# Reading a nanobody interface on TusB

The starting design is a nanobody modelled against bacterial TusB, a sulfurtransferase complex subunit. All structures and binding outcomes here are computed, and none has been measured.

Target sequence: MLHIVNKSATERSSLESCLRMATKGSAVLLIEDAVYAATNGNAAAAKIQAAAADLKIYALGPDLAARGMAGRVLDGVNVVDYGGFVDLVAEHSNCQSWL

Starting nanobody: QVQLQESGGGLVQAGESLRLSCAASGGTSDIYLEGWFRQAPGKEREFVASIKLSDGSEYAMDFVKGRFTISRDNSKNTLYLQMNSLKPEDTAVYYCAALTRRPGYDGYEIYLYWGQGTQVTVSS

This is the structural model for those sequences.
Amino acid sequence: MLHIVNKSATERSSLESCLRMATKGSAVLLIEDAVYAATNGNAAAAKIQAAAADLKIYALGPDLAARGMAGRVLDGVNVVDYGGFVDLVAEHSNCQSWL
Amino acid sequence: QVQLQESGGGLVQAGESLRLSCAASGGTSDIYLEGWFRQAPGKEREFVASIKLSDGSEYAMDFVKGRFTISRDNSKNTLYLQMNSLKPEDTAVYYCAALTRRPGYDGYEIYLYWGQGTQVTVSS
């Protein structure tokens, strides 16, 4: 299962709901404003690091760079480019987008 | 449904240029991201470049930076890849891909569409 989250934790609870409901071994891709949760100093960082024990956590590199966060990514988060985004979608039979 | 058709491939000598085209038809208003991928014989498919349609932002991999330019004509729904200074290592089948994003039952639905590919062969 691929979960795609595009809203920051401060705007929506969708990231927290996604992390709680995702089946072990699922992939979570953070895009747009959701990439902030994958950075050092963000309030959601502890939740992301805890979730990485059971989930594969990805963040879209172009969105991190656009927000000045490319050098601040948490350990345990996999940074992917747009090619990695397409590969994740291609590799998963079910994709859920969280609004 | 989105349909993608590549064209512009062929046989060229090292140092020459080609321009690839990818015409999109069907539900093209839902396209979020378009890009080019390539697959050389015996190798895994690899990402080359993309355009995000909402803001026109472009991204290209370092191995083609400065040589390949991605662009899009939105009025024709056509994606381009201008390939300059071609090398034998650029020999591959080039694929156009599109990701769509549209409202669905549980938020947005994401779909991936591929073209059939166009062969590029660069001889030394």

Numbering runs sequentially along each chain, without an antibody scheme, and swaps always refer to the binder.

The nanobody covers the target helix bearing Y82, G83, F85, V86, V89 and A90, using all three CDR loops and framework residues F37, F47 and W114. CDR3 also reaches target strand residues I4 and Q96 and loop residues E32 and L99. The starting design is the first running best.

## Trial 1: Y32R, S57L, L112I

Problem: Is predicted binding up, down or flat after these swaps?

Solution: Down. Binder Y32 (CDR1) originally lies against target F85, and L112 (CDR3) against target V86 and A90, while S57 (CDR2) has no stable contact. The variant cannot be placed reliably, and no single swap can be blamed.

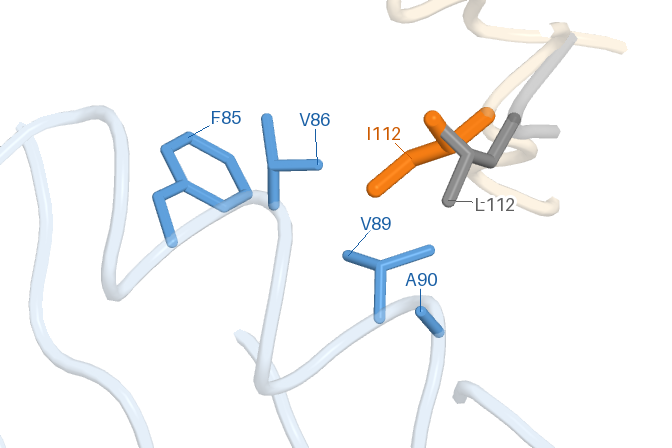
L112I near target F85, V86, V89 and A90, with the variant overlaid on the earlier pose (old side chain gray, new orange, target blue). Here and below, any dashes link polar atoms that lie close in one sampled model; some don't hold up in repeat predictions, and the text doesn't count them.

## Trial 2: Y59K, D106T, Y108P

Problem: Do these swaps raise, lower or preserve predicted binding?

Solution: They lower it. Beforehand, binder Y59 (CDR2) rests on target P62, D81 and Y82. In CDR3, D106 hydrogen-bonds to the target's Q96 through backbone, and Y108 meets target L99. The new pose is uncertain, though losing two rings and stiffening the loop with proline could both matter.

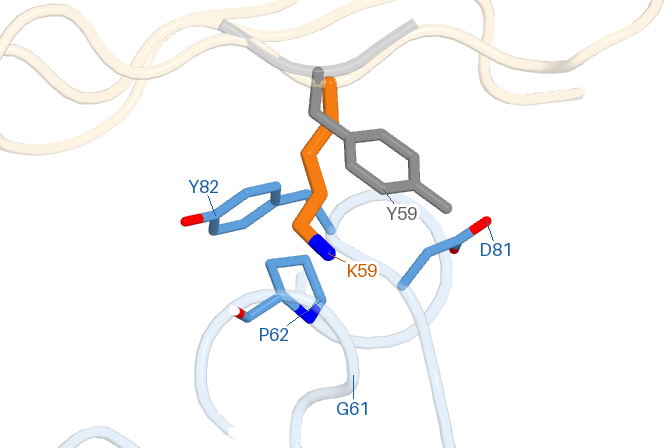
Y59K near target P62, D81 and Y82, with the variant overlaid on the earlier pose.

## Trial 3: Y32H

Problem: If built, would this variant be expected to outbind the running best?

Solution: Probably not; it falls short, with no dependable pose. Histidine is smaller and more polar than tyrosine, so it may cover target F85 less well.

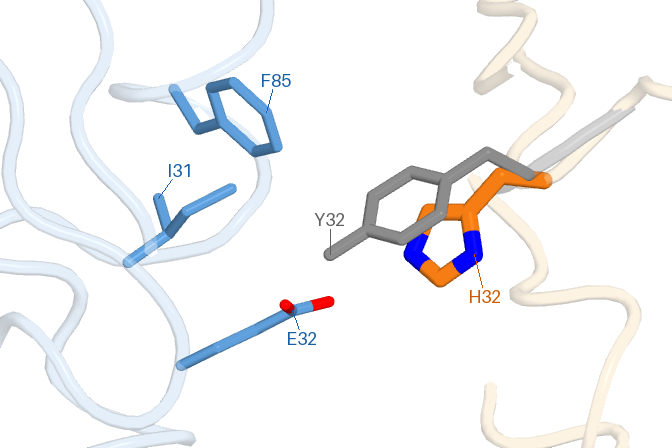
Y32H near target I31, E32 and F85.

## Trial 4: L33F

Problem: Up, down or flat: predicted binding after L33F?

Solution: Flat. This CDR1 position keeps target Y82 and adds V86, but binder S50 loses target Y82 and binder Y59 loses target D81. The changes may cancel, and leucine stays.

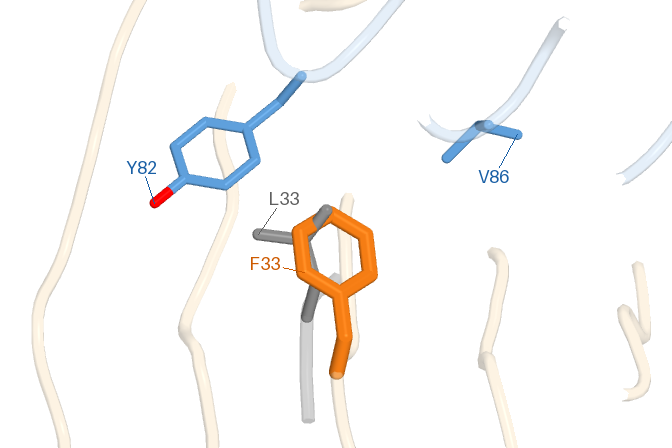
L33F near target Y82 and V86.

## Trial 5: Y108E

Problem: Indicate whether Y108E raises, lowers or preserves predicted binding.

Solution: It raises it, and the swap is kept. Tyrosine lies against target L99, whereas glutamate only grazes target N6, and binder S50 loosens from target Y82. These contacts do not explain the gain.

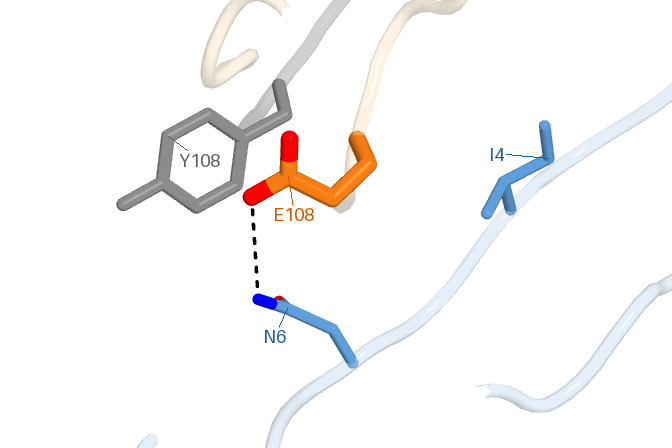
Y108E near target I4 and N6, with the old binder overlaid on the new pose.

## Trial 6: Y111K

Problem: Would a Y111K variant be expected to outbind the running best?

Solution: Most likely, yes, so it carries forward. Neither residue at this CDR3 position touches the target consistently, so any benefit is presumably indirect.

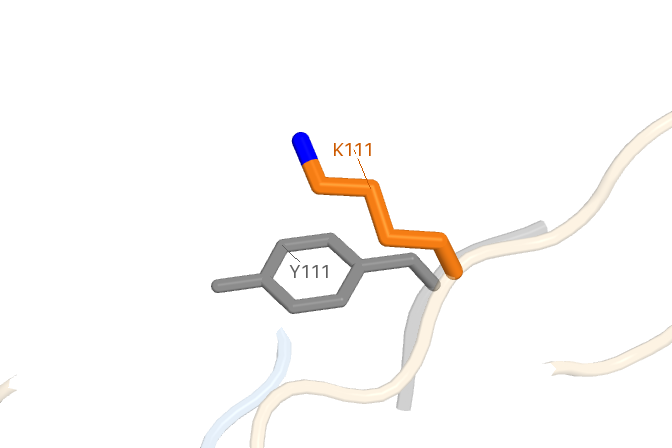
Y111K, with no target residue near enough to draw.

## Trial 7: D106G

Problem: Is predicted binding up, down or flat after D106G?

Solution: Flat, and the swap is not kept. By now the aspartate only brushes target Q96 and S97, so there seems little to lose. Glycine makes no lasting contact, and the backbone hydrogen bond between binder E108 and target S97 disappears.

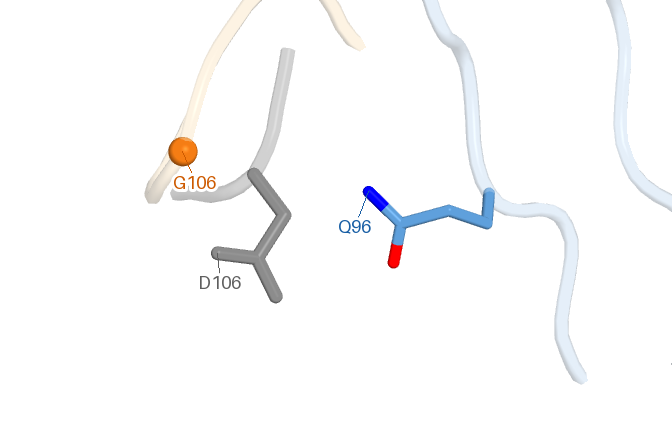
D106G near target Q96.

## Trial 8: Y32L, S50E

Problem: Does this pair raise, lower or preserve predicted binding?

Solution: It lowers it sharply, leaving no reliable pose. The pair removes the ring against target F85 and puts a charge in CDR2 where serine skims target Y82. Either could be responsible.

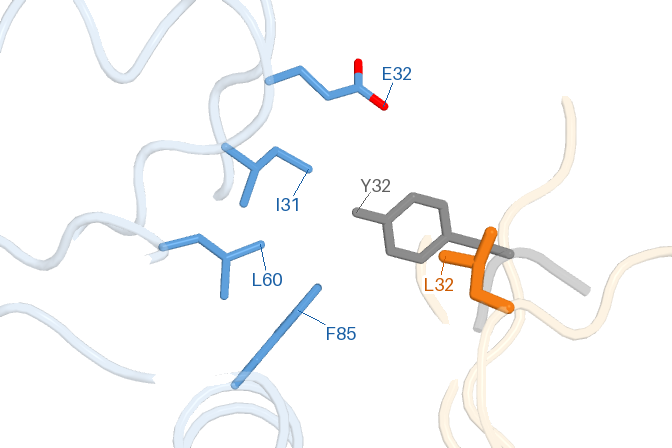
Y32L near target I31, E32, L60 and F85.

## Trial 9: Y59V, E108H

Problem: Would this variant be expected to outbind the running best?

Solution: Probably not; it falls far short and has no trustworthy pose. In the running best, binder Y59 covers target P62 and Y82, while E108 touches target L99 and bonds backbone to backbone with target S97. Valine may lack tyrosine's reach, but its effect is not isolated.

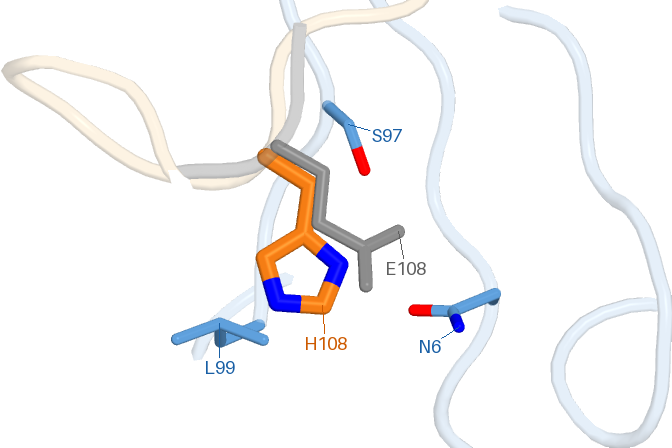
E108H near target N6, S97 and L99.

## Trial 10: S50M

Problem: Up, down or flat: predicted binding after S50M?

Solution: Flat, so serine stays. Methionine sits more fully against target Y82, and binder L33 gains target F85. Binder E108 loses its backbone bond to target S97, which may offset the added packing.

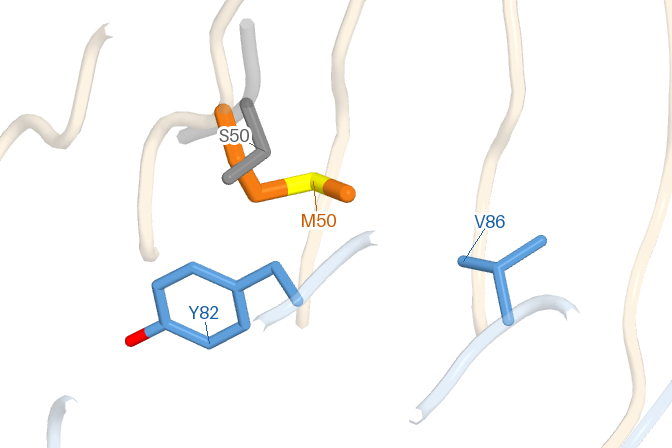
S50M near target Y82 and V86.

## Trial 11: L99F

Problem: Indicate whether L99F raises, lowers or preserves predicted binding.

Solution: It lowers it. The binder's CDR3 leucine meets target F85, V86 and V89, but phenylalanine misses V89. Binder F47 and L112 also lose target G83 and A90, respectively. The bulkier ring may unsettle the helix contact, despite gains at target Y82 and N6.

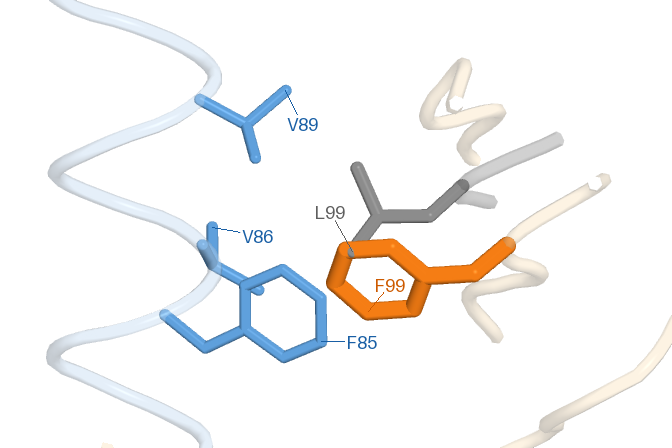
L99F near target F85, V86 and V89.

## Trial 12: R101L, D106G, G107E

Problem: Would this CDR3 variant be expected to outbind the running best?

Solution: Most likely, yes, by a wide margin, and all three swaps are kept. Binder position 101 trades a salt bridge with target E32 for nonpolar contact with target L99. G106 forms backbone hydrogen bonds with target Q96 and S97. Binder position 107 moves from grazing target S97 to resting on N94, and binder I110 gains target C95.

Binder E108 gives up target S97 and L99, and binder L99 loses target V86. The loop appears to reseat along the target strand. D106G alone is flat in trial 7, so the gain seems to need one or both of its companions.

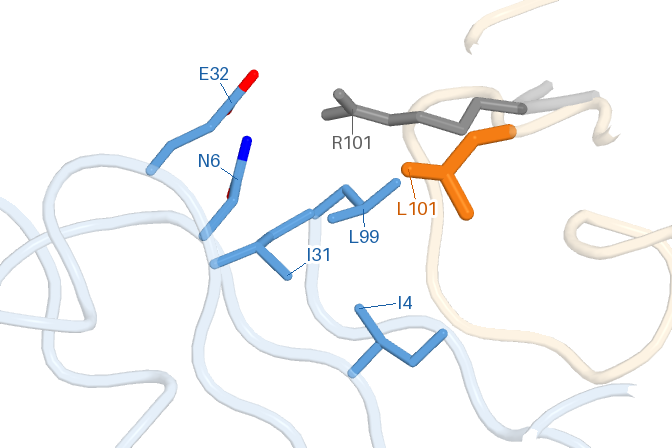
R101L near target I4, N6, I31, E32 and L99.

## Trial 13: Y105H, G106N

Problem: Is predicted binding up, down or flat after these swaps?

Solution: Down. Binder Y105 lies against target Q96 and W98, with G106 bonded to the strand, and neither replacement holds a contact. Binder L101 and E107 also lose their partners. The loop seems to peel away, although binder Y32 gains a hydrogen bond to target E32.

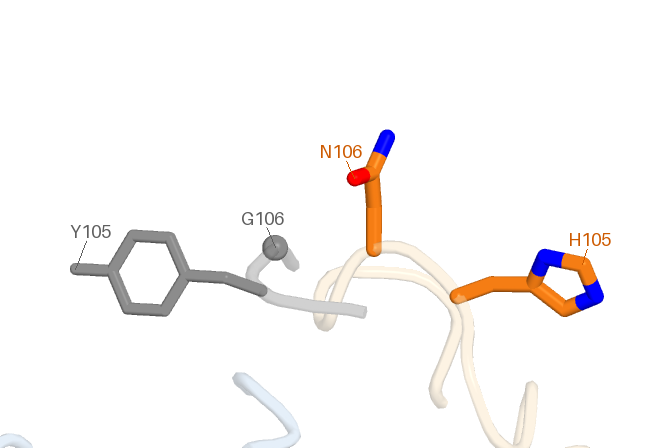
Y105H and G106N, with the old binder overlaid on the new pose and no target residue near enough to draw.

## Trial 14: G106E

Problem: Does G106E raise, lower or preserve predicted binding?

Solution: It lowers it greatly. The backbone bonds to target Q96 and S97 vanish, and new contact between binder Y32 and target E32 does not compensate. Aspartate is tolerated in the earlier loop, but the reseated one may need glycine's small size or flexibility.

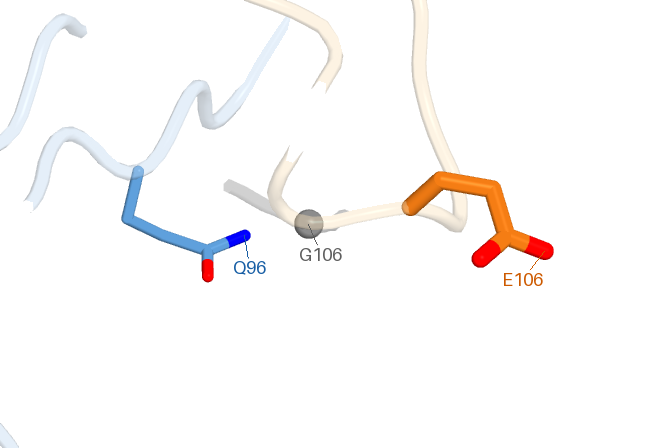
G106E near target Q96.

## Trial 15: L99I, L101K

Problem: Would this variant be expected to outbind the running best?

Solution: Probably not; it falls far short. Isoleucine keeps target F85 but exchanges V89 for V86. Lysine abandons target L99 and only skims N6 and S97, while binder E107 loses target N94. Poorer nonpolar fit may outweigh new contacts from binder Y32, L33 and E108, but the swaps cannot be separated.

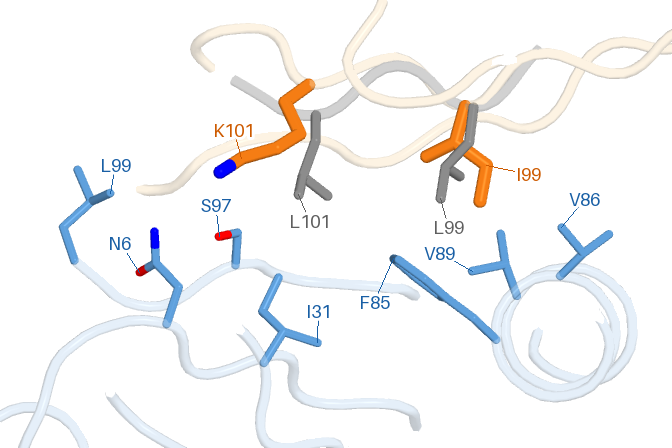
L99I and L101K near target F85, V86, V89, S97 and L99.

## Trial 16: I110V

Problem: Up, down or flat: predicted binding after I110V?

Solution: Flat, and isoleucine stays. Both CDR3 side chains reach target I4, V89, C95 and S97, so the extra carbon seems dispensable. Binder Y32 adds a hydrogen bond to target E32 without evident benefit.

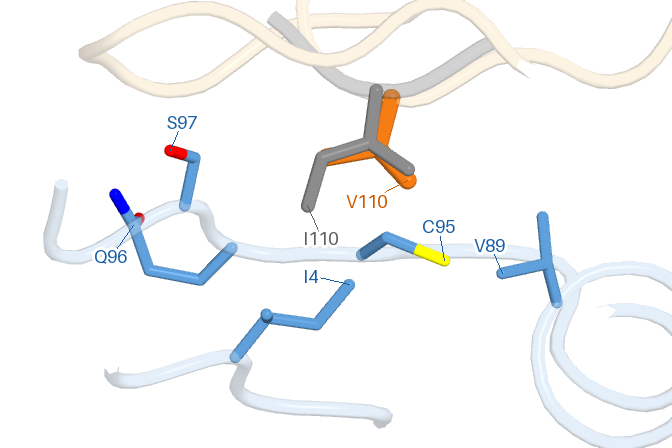
I110V near target I4, V89, C95 and S97.

## Trial 17: L112E

Problem: Indicate whether L112E raises, lowers or preserves predicted binding.

Solution: It lowers it. Glutamate still touches target V86 and A90, and binder Y32 and G104 gain hydrogen bonds. The likely cost is holding a charge against nonpolar side chains that cannot replace its surrounding water.

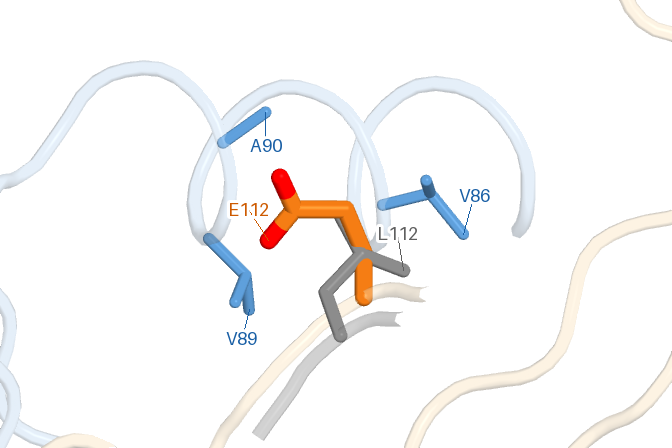
L112E near target V86, V89 and A90.

## Trial 18: E34M, K52L

Problem: Would this variant be expected to outbind the running best?

Solution: Most likely, yes, and both swaps are kept. Binder position 52 (CDR2) exchanges a salt bridge with target E32 for packing against Y82, while binder Y59 loses target P62. Position 34 (CDR1) has no consistent target contact before or after. Removing two charges may suit this largely nonpolar face, though neither swap is tested alone.

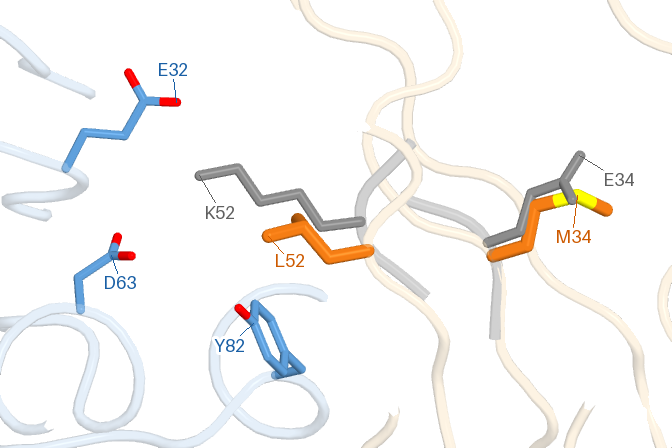
K52L and E34M near target E32, D63 and Y82.

## Trial 19: Y32D

Problem: Is predicted binding up, down or flat after Y32D?

Solution: Far down. Aspartate loses target F85, and binder L52, L101 and G104 lose target Y82, L99 and S97, respectively. A short acid probably cannot stand in for the ring, and nearby target E32 may repel it.

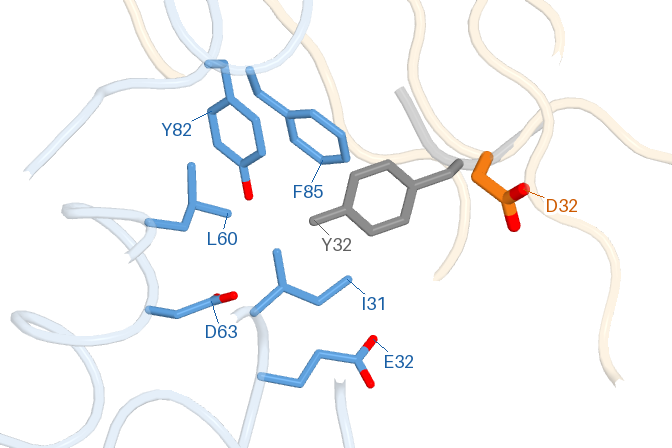
Y32D near target I31, E32, D63, Y82 and F85.

## The resulting design

The overall best comes from trial 18 and carries E34M, K52L, R101L, D106G, G107E, Y108E and Y111K. It has a confidently modelled interface and is predicted to bind far better than the start.

Final nanobody: QVQLQESGGGLVQAGESLRLSCAASGGTSDIYLMGWFRQAPGKEREFVASILLSDGSEYAMDFVKGRFTISRDNSKNTLYLQMNSLKPEDTAVYYCAALTLRPGYGEEEIKLYWGQGTQVTVSS

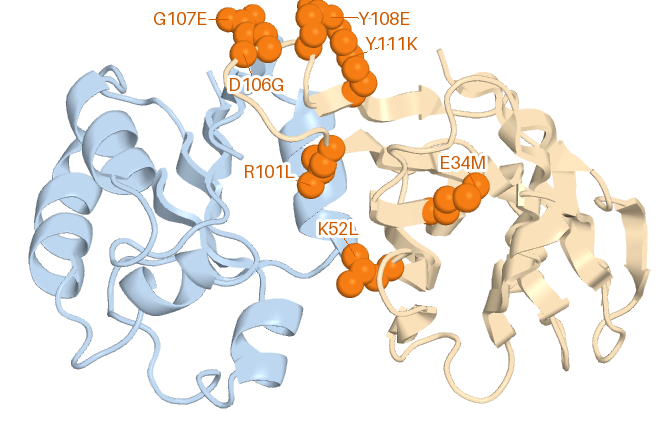
The whole final complex, with the target pale blue, the binder pale orange and changed side chains as orange spheres.

## What TusB wants from a binder

The predictions favor nonpolar cover for the target helix. Binder L33, L52 and Y59 surround target Y82, while F37, F47, L112 and W114 cover the stretch from target G83 to A90. Tyrosine at binder position 32 suits target F85, and leucine at binder 99 reaches both F85 and V89.

Along the target strand, they favor a close-fitting CDR3. Binder G104 and G106 supply backbone bonds, Y105 meets target Q96 and W98, and E107 hydrogen-bonds to target N94. Isoleucine or valine serves at binder 110, with leucine at 101 against target F85 and L99. Binder positions 108 and 111 do better with glutamate and lysine than with tyrosine, for unclear reasons.

The predictions argue against replacing binder Y32, enlarging binder L99, adding a side chain at 106 in the final loop, or placing a charge at 112. Salt bridges to target E32 appear dispensable, and extra contacts alone do not guarantee better predicted binding.